Replacing residues in a minibinder against a phosphotransferase IIA component

The target is the bacterial mannitol-specific phosphotransferase enzyme IIA component.

Target sequence: MTDLVQQAGIKLDATASSPEEAVDICGKLLVELGAITSSYADAMWEREQIFPSAIGMGFAIPHGTDESRAHVIFDQLVFVRLAKPISWADDEVTCVLGIASQGDGHVELLGNLAEMIQDEDKLAILQNSDNPEEIAQLLLGND

Starting binder sequence: SPMTEAEREEKRQRIARLEAAIEEKEPIVARYRRQGEERRAARVEREIAWLREVVSLLEEQLASN

A model of the two together, with the target as the first chain:
Amino acid sequence: MTDLVQQAGIKLDATASSPEEAVDICGKLLVELGAITSSYADAMWEREQIFPSAIGMGFAIPHGTDESRAHVIFDQLVFVRLAKPISWADDEVTCVLGIASQGDGHVELLGNLAEMIQDEDKLAILQNSDNPEEIAQLLLGND
Amino acid sequence: SPMTEAEREEKRQRIARLEAAIEEKEPIVARYRRQGEERRAARVEREIAWLREVVSLLEEQLASN
Repeated sequence: MTDLVQQAGIKLDATASSPEEAVDICGKLLVELGAITSSYADAMWEREQIFPSAIGMGFAIPHGTDESRAHVIFDQLVFVRLAKPISWADDEVTCVLGIASQGDGHVELLGNLAEMIQDEDKLAILQNSDNPEEIAQLLLGND
Repeated sequence: SPMTEAEREEKRQRIARLEAAIEEKEPIVARYRRQGEERRAARVEREIAWLREVVSLLEEQLASN
């Protein structure tokens, strides 16, 4: 079983000037990891336009439509930190968590993320760490 | 595979901690609104709404397992 978060899915100095570009980076990483087809990546941007995935605290969590779950090969999350904040649904976003899920396996990660961003020290790691392995392990709940 | 009782209890405790976080944030919204800080109030309300969605997903897992 592939871990839900892999170091190769962590990108810490990405450049995007819009939510569309940020979602595209997440989709490309998910395709490169083999977790999704390009159809799911397209659906991520489609879904974003229906209801923006910015959740506060500088985070967005782009994911596909319900129909696009057929195009997920295995569950996977990617983490993209932007070099500069971008405007996203009335928030300034720097951290983008791209989600590919066939079922409800991502619920555990969402619960972990919700608690992480309440913890000032953990939030600071997500926002500032230069160590992709540290970020991956934190997102998995292993540290 | 089915959730163990230990996993179920851990999930209940997570729900309780998230609900406590929501409760801590609600007075912050009220304070911002009293001060006329509507944009700040709206940002905290969005965070609360997302936290409630996460709690709902966790509760659904407990109910189905």

Nothing here was measured; all structures and outcomes are computed predictions.

Round 1 makes K11Q/R43M/E47I in the binder. Lys11, on helix 1, forms a salt bridge with target Glu108. On helix 2, Arg43 has no steady partner, while Glu47 meets target Met57 and hydrogen-bonds to Gln118. The set is predicted to impair binding. Ile47 lies against target Gly56 and Met57, but Gln11 and Met43 only graze the target, so the lost polar links may be the cost.

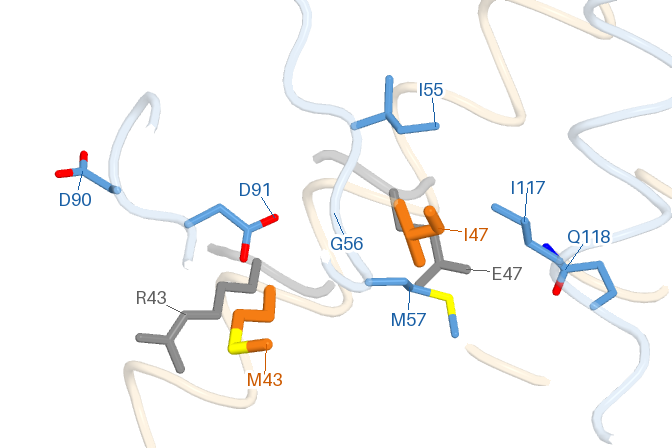
E47I and R43M, with old side chains gray, new ones orange, and target residues, including Met57, Asp91 and Gln118, blue. In every panel, a dashed line is a polar contact in that particular model; the discussion ignores those that don't recur across predictions.

Round 2 tries L18Y/R43E on the starting design. Leu18, on helix 1, rests on target Ala114 and Glu115, and Arg43 is unengaged. This is expected to hurt badly. No reliable binding arrangement emerges, so crowding by the larger tyrosine is only a guess.

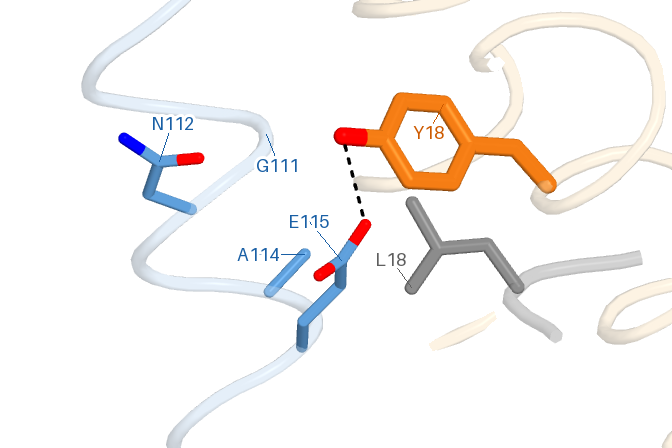
L18Y beside target Ala114 and Glu115.

Round 3, L18E/E47Y/L58Y, changes the binder residues lying against target Ala114, Met57 and Val107, respectively. The prediction is greatly impaired binding. The binder's placement becomes uncertain, and the effects of new charge and added bulk cannot be separated.

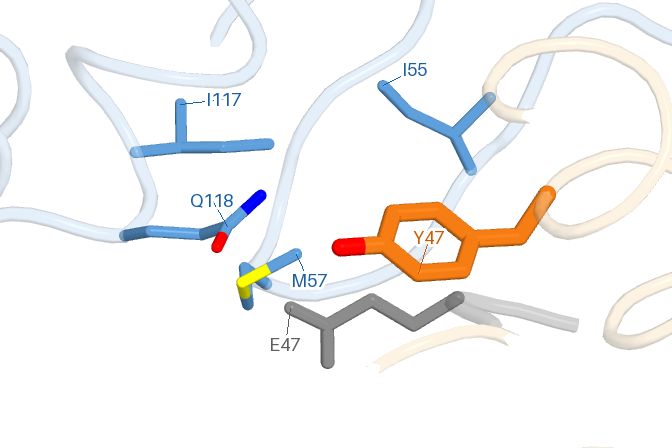
E47Y near target Met57 and Gln118.

Round 4 tests E47Q alone, at the glutamate touching target Met57 and Gln118. Predicted binding is essentially unchanged, and the replacement is not kept. Gln47 contacts target Gly56 and Met57, and binder Arg46 engages target Ile55 and Ala89. Binder Lys25 and Leu51 lose their contacts, which may cancel those gains.

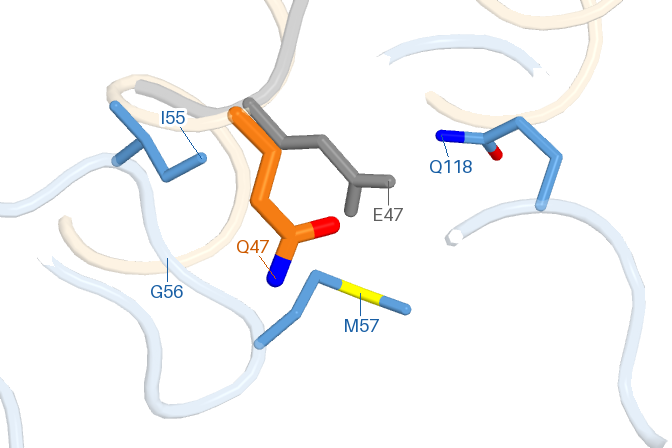
E47Q with target Gly56, Met57 and Gln118.

Round 5 makes L57F, where a helix 2 leucine leans on target Val107. It is expected to hurt considerably. Phe57 keeps that contact and adds target Leu110, so the contacts do not explain the result. Touching more of the target need not mean fitting it better.

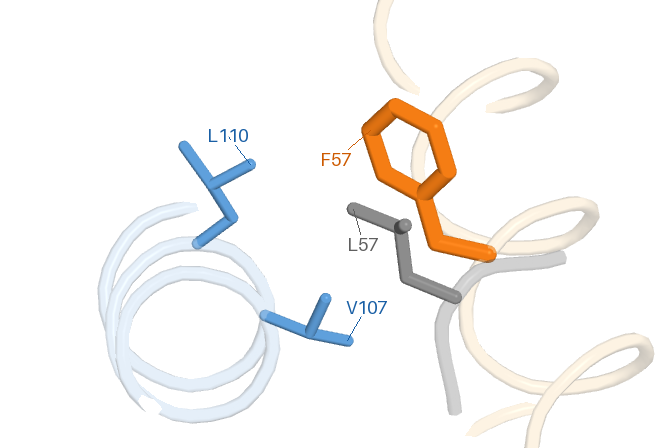
L57F beside target Val107 and Leu110.

In round 6, L18I/E47D/V54A alters Leu18 and Val54, both against target Ala114, and Glu47, beside target Met57. Binding is predicted to be severely impaired. There is no dependable model of the complex, though shorter or differently branched side chains could leave gaps.

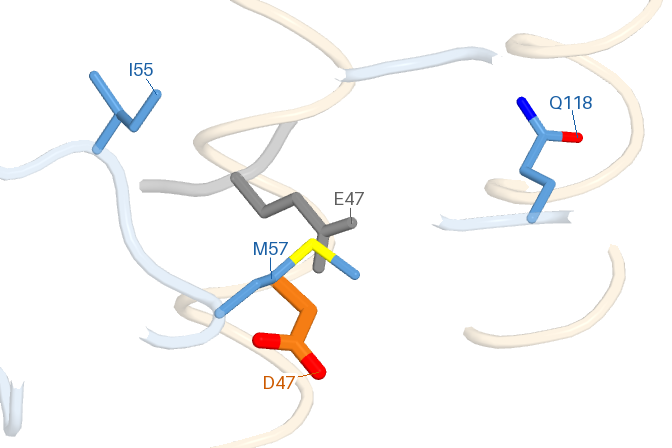
E47D near target Ile55, Met57 and Gln118.

Round 7, K11E/R43Y, reverses the charge facing target Glu108 and replaces the unengaged Arg43. The pair is expected to hurt. Tyr43 hydrogen-bonds to the backbone of target Met57, while Glu11 has no lasting contact. Trading a salt bridge for like charges may outweigh the new bond.

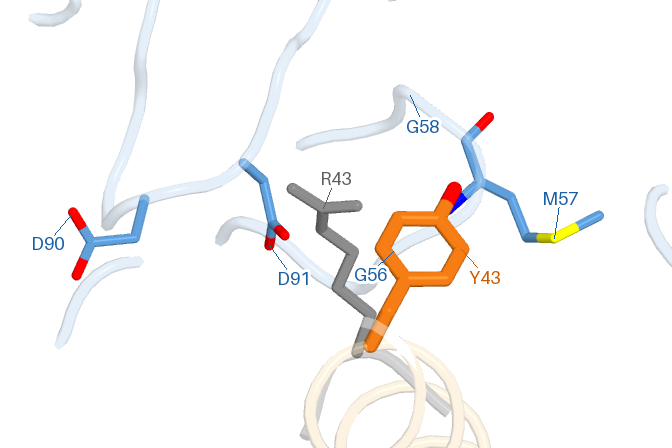
R43Y with target Met57, Asp90 and Asp91.

Round 8 brings R14N/R17M/L57I. Both helix 1 arginines form salt bridges with target Glu115, Arg14 also lies along target Gly111 and Asn112, and Leu57 meets target Val107. A large impairment of binding is predicted. The binder finds no convincing position, perhaps because neutral side chains cannot replace those charge pairs.

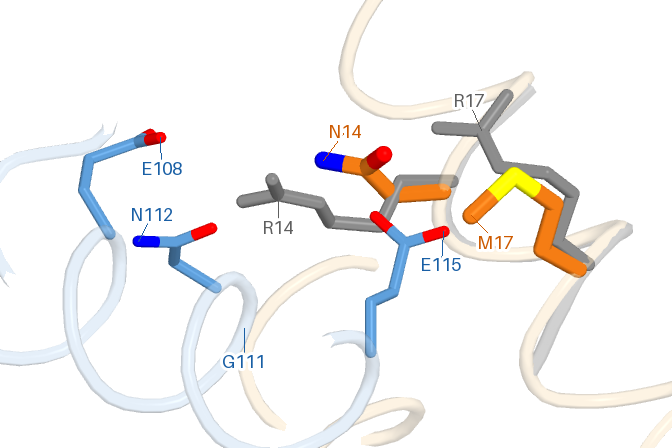
R14N and R17M, overlaid on the earlier design's pose, near target Glu108 and Glu115.

Round 9 makes R46E/L51D on helix 2. Arg46 brushes target Ile55, Ala89 and Asp90, and Leu51 covers target Ala114. These replacements are expected to hurt greatly. The complex is poorly defined, but plausibly one carboxylate repels target Asp90 and the other is costly to bury.

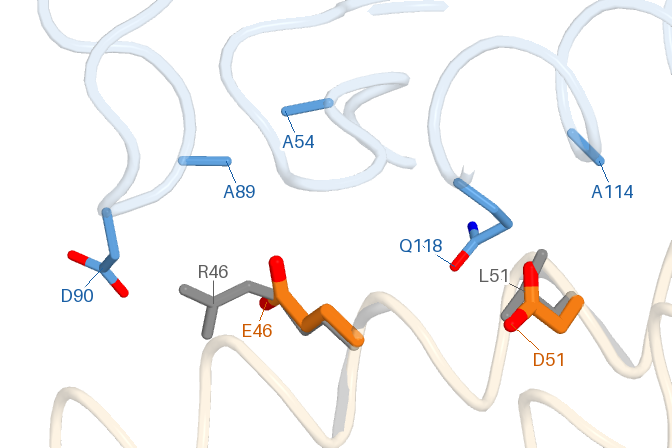
R46E and L51D, overlaid on the earlier design's pose, near target Asp90 and Ala114.

Round 10, R14Y/R17H, puts rings in place of the arginines paired with target Glu115. This is predicted to impair binding sharply. No trustworthy contacts can be read, though neither ring offers arginine's flexible reach or dependable positive charge.

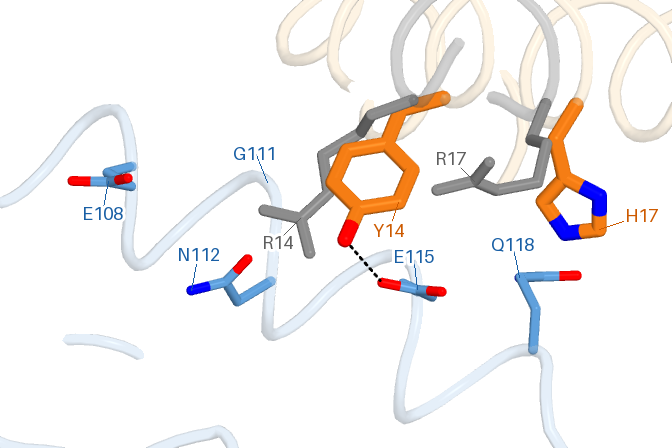
R14Y and R17H with target Glu108, Asn112 and Glu115.

Round 11 tries K25T/R46V. Lys25, on helix 1, hydrogen-bonds to target Gln118, and Arg46 skims the target's loops. The change is expected to hurt a great deal. The binding arrangement is unresolved; the short, branched replacements may fail to reach across.

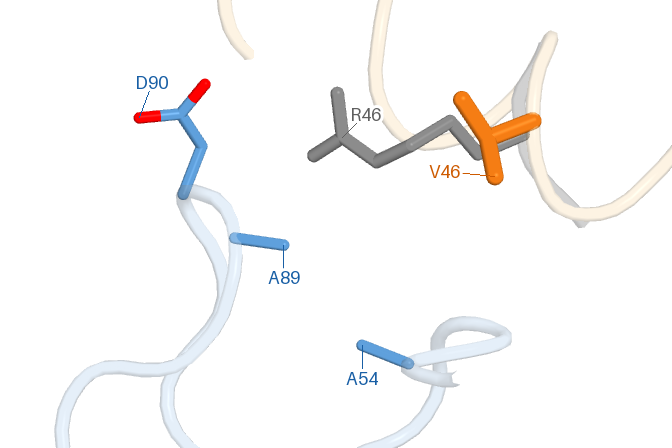
R46V, overlaid on the earlier design's pose, near target Ala54, Ala89 and Asp90.

Round 12, R14H/Q61L, changes an arginine paired with target Glu115 and a helix 2 glutamine against target Val107. Predicted binding is strongly impaired. His14 hydrogen-bonds to target Gly111 and Glu115, Leu61 shifts to target Asp104, and binder Leu51 leaves target Ala114. Hydrogen bonds may substitute poorly for the salt bridge, and leucine is an unlikely partner for aspartate.

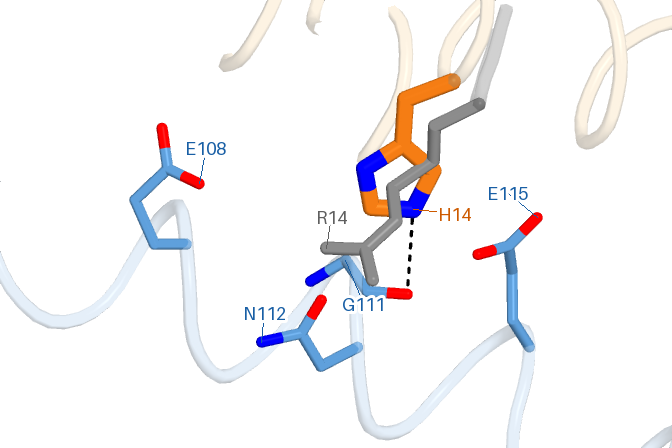
R14H beside target Gly111, Asn112 and Glu115.

Round 13 makes K25N/R46N/L58I, where Lys25 bonds to target Gln118, Arg46 skims the loops and Leu58 rests on target Val107. Together they are expected to hurt severely. All three new side chains make only glancing contact, and packing shifts elsewhere, suggesting a looser fit.

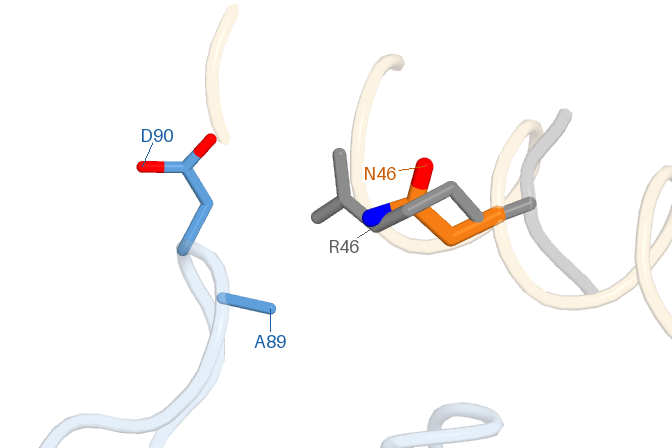
R46N near target Ala89 and Asp90.

Round 14 makes R12Q/R46L/E47Q. Arg12, on helix 1, has no steady partner, Arg46 skims the loops, and Glu47 touches target Met57 and Gln118. The set is predicted to improve binding and becomes the best design so far. Gln12 remains unengaged, Leu46 settles against target Gly56 and Asp90, and Gln47 makes hydrogen bonds with the backbone of target Ile55 and Gly56. Since E47Q alone was neutral, leucine may help seat the helix on these loops, although no variant isolates it.

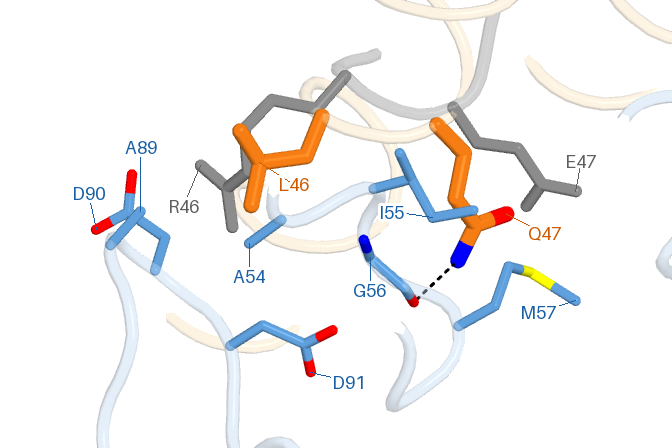
R46L and E47Q with target Ile55, Gly56, Met57 and Asp90.

Round 15 adds W50Y to that design. Trp50, on helix 2, sits among target Ile55, Ile61, Leu113, Ala114 and Ile117. The replacement is expected to help and is carried forward. Tyr50 exchanges target Leu113 for Leu110, also hydrogen-bonding to the latter's backbone, while binder Leu18 leaves target Ala114. A single six-membered ring may fit this hydrophobic patch better; the hydroxyl's contribution is unclear.

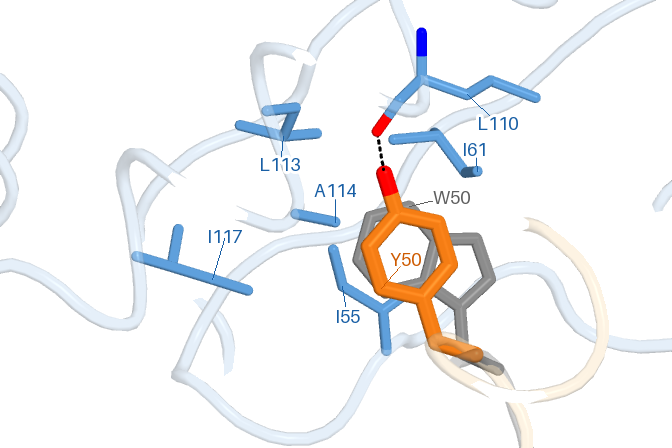
W50Y among target Ile55, Ile61, Leu110 and Ala114.

Round 16 tries R17N/L46R/Y50F. Arg17 pairs with target Glu115, Leu46 meets target Gly56 and Asp90, and Tyr50 occupies the hydrophobic patch. Against the best design so far, this is predicted to impair binding. Asn17 loses the salt bridge, Arg46 turns to target Ala54, Ile55 and Ala89, and Phe50 stays in the patch without a hydrogen bond. Any of these could contribute.

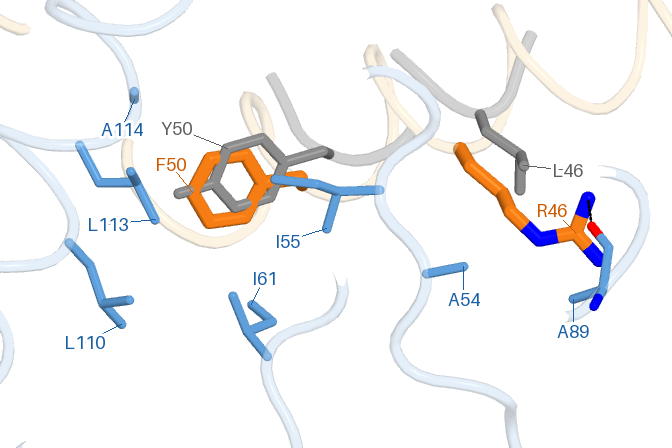
Y50F and L46R with target Ile55, Ala89 and Leu110.

Round 17, L46V/Y50H, shrinks the leucine against target Gly56 and Asp90 and the ring in the patch. It is expected to hurt substantially. Both new residues rest only on target Ile55. Histidine is probably too small and polar for the patch, and valine may lack reach.

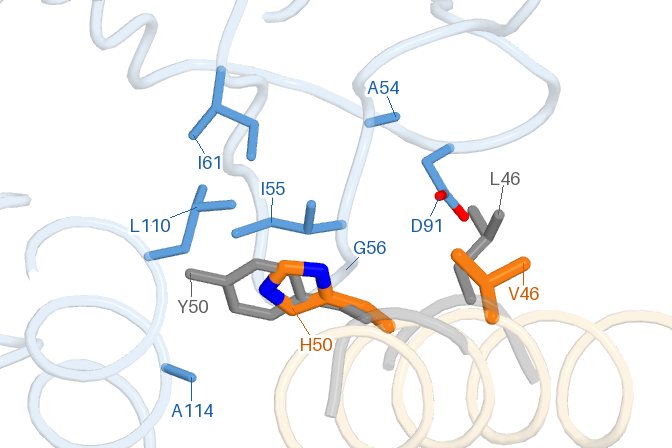
Y50H and L46V near target Ile55, Ile61 and Leu110.

Round 18 makes A21F/Y50F. Ala21, on helix 1, now hardly reaches target Gln118, while Tyr50 fills the patch and bonds to target Leu110. Improved binding is predicted, and both replacements are kept. Phe21 lies against target Gln118, Phe50 retains most of the patch, and binder Gln61 gains a hydrogen bond to target Asp104, though binder Leu51 leaves target Ala114. The hydroxyl appears dispensable here, and the larger surface at position 21 may help, but the credit cannot be divided.

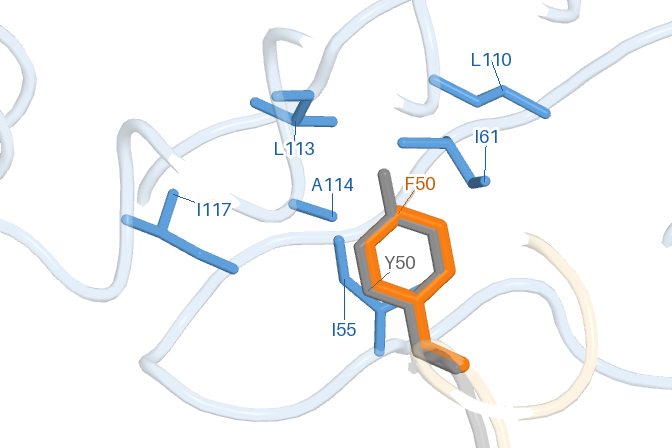
Y50F among target Ile55, Ile61, Leu110 and Ala114.

Round 19 tries Q47M/F50W/L58I. Gln47 meets target Gly56 and Met57, Phe50 sits in the patch, and Leu58 rests on target Val107. The combination is expected to hurt heavily. Met47 loses target Gly56, Trp50 trades target Leu110 for Leu113 and Ile117, and Ile58 withdraws to a faint contact. Binder Lys25 and Gln61 also lose their hydrogen bonds, suggesting that the helices sit less well.

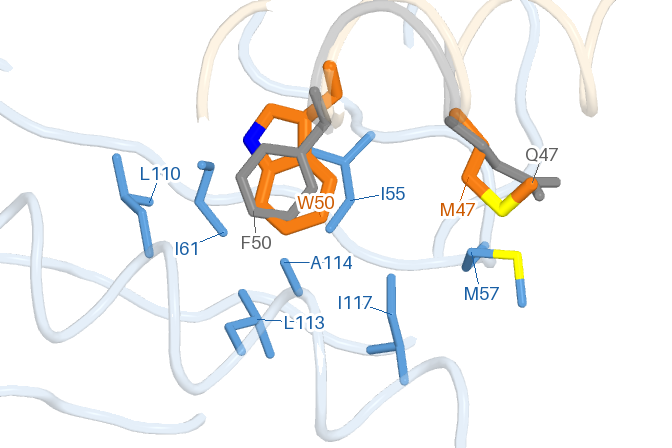
F50W and Q47M with target Met57, Leu110, Leu113 and Ile117.

The best design overall comes from round 18. It carries R12Q/A21F/R46L/E47Q/W50F and is predicted to bind far better than the start.

Final binder sequence: SPMTEAEREEKQQRIARLEAFIEEKEPIVARYRRQGEERRAARVELQIAFLREVVSLLEEQLASN

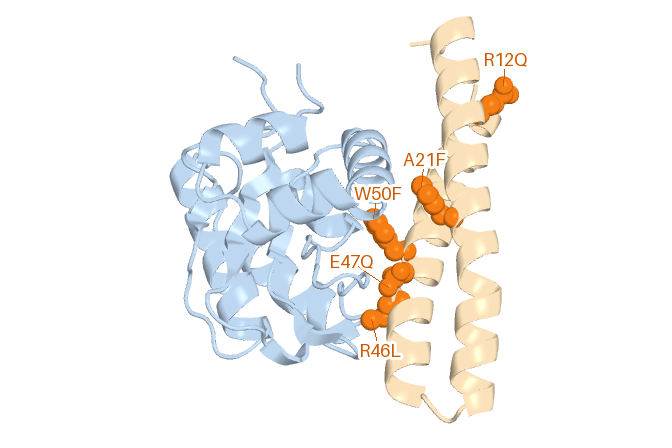
The final complex, with the target pale blue, the binder pale orange, and side chains that differ from the start as orange spheres.

For this target, the predictions favor a six-membered aromatic ring, phenylalanine or tyrosine, at binder position 50, set among target Ile55, Ile61, Leu110 and Ala114. Nearby, they favor binder Leu46 together with Gln47 against the loops bearing target Gly56, Met57 and Asp90. Further along helix 2, Val54 meets target Leu110, while Leu57, Leu58 and Gln61 surround target Val107. On helix 1, they favor long, positive Arg14 and Arg17 facing target Glu108 and Glu115, with Phe21 and Lys25 at target Gln118.

The predictions disfavor removing those arginines, placing acids at binder positions 18, 46 or 51, swapping interface leucines for isoleucine or valine, and using histidine or tryptophan at 50 or phenylalanine at 57. Only the last two rest on single replacements; the others are inferred from combinations and are less certain.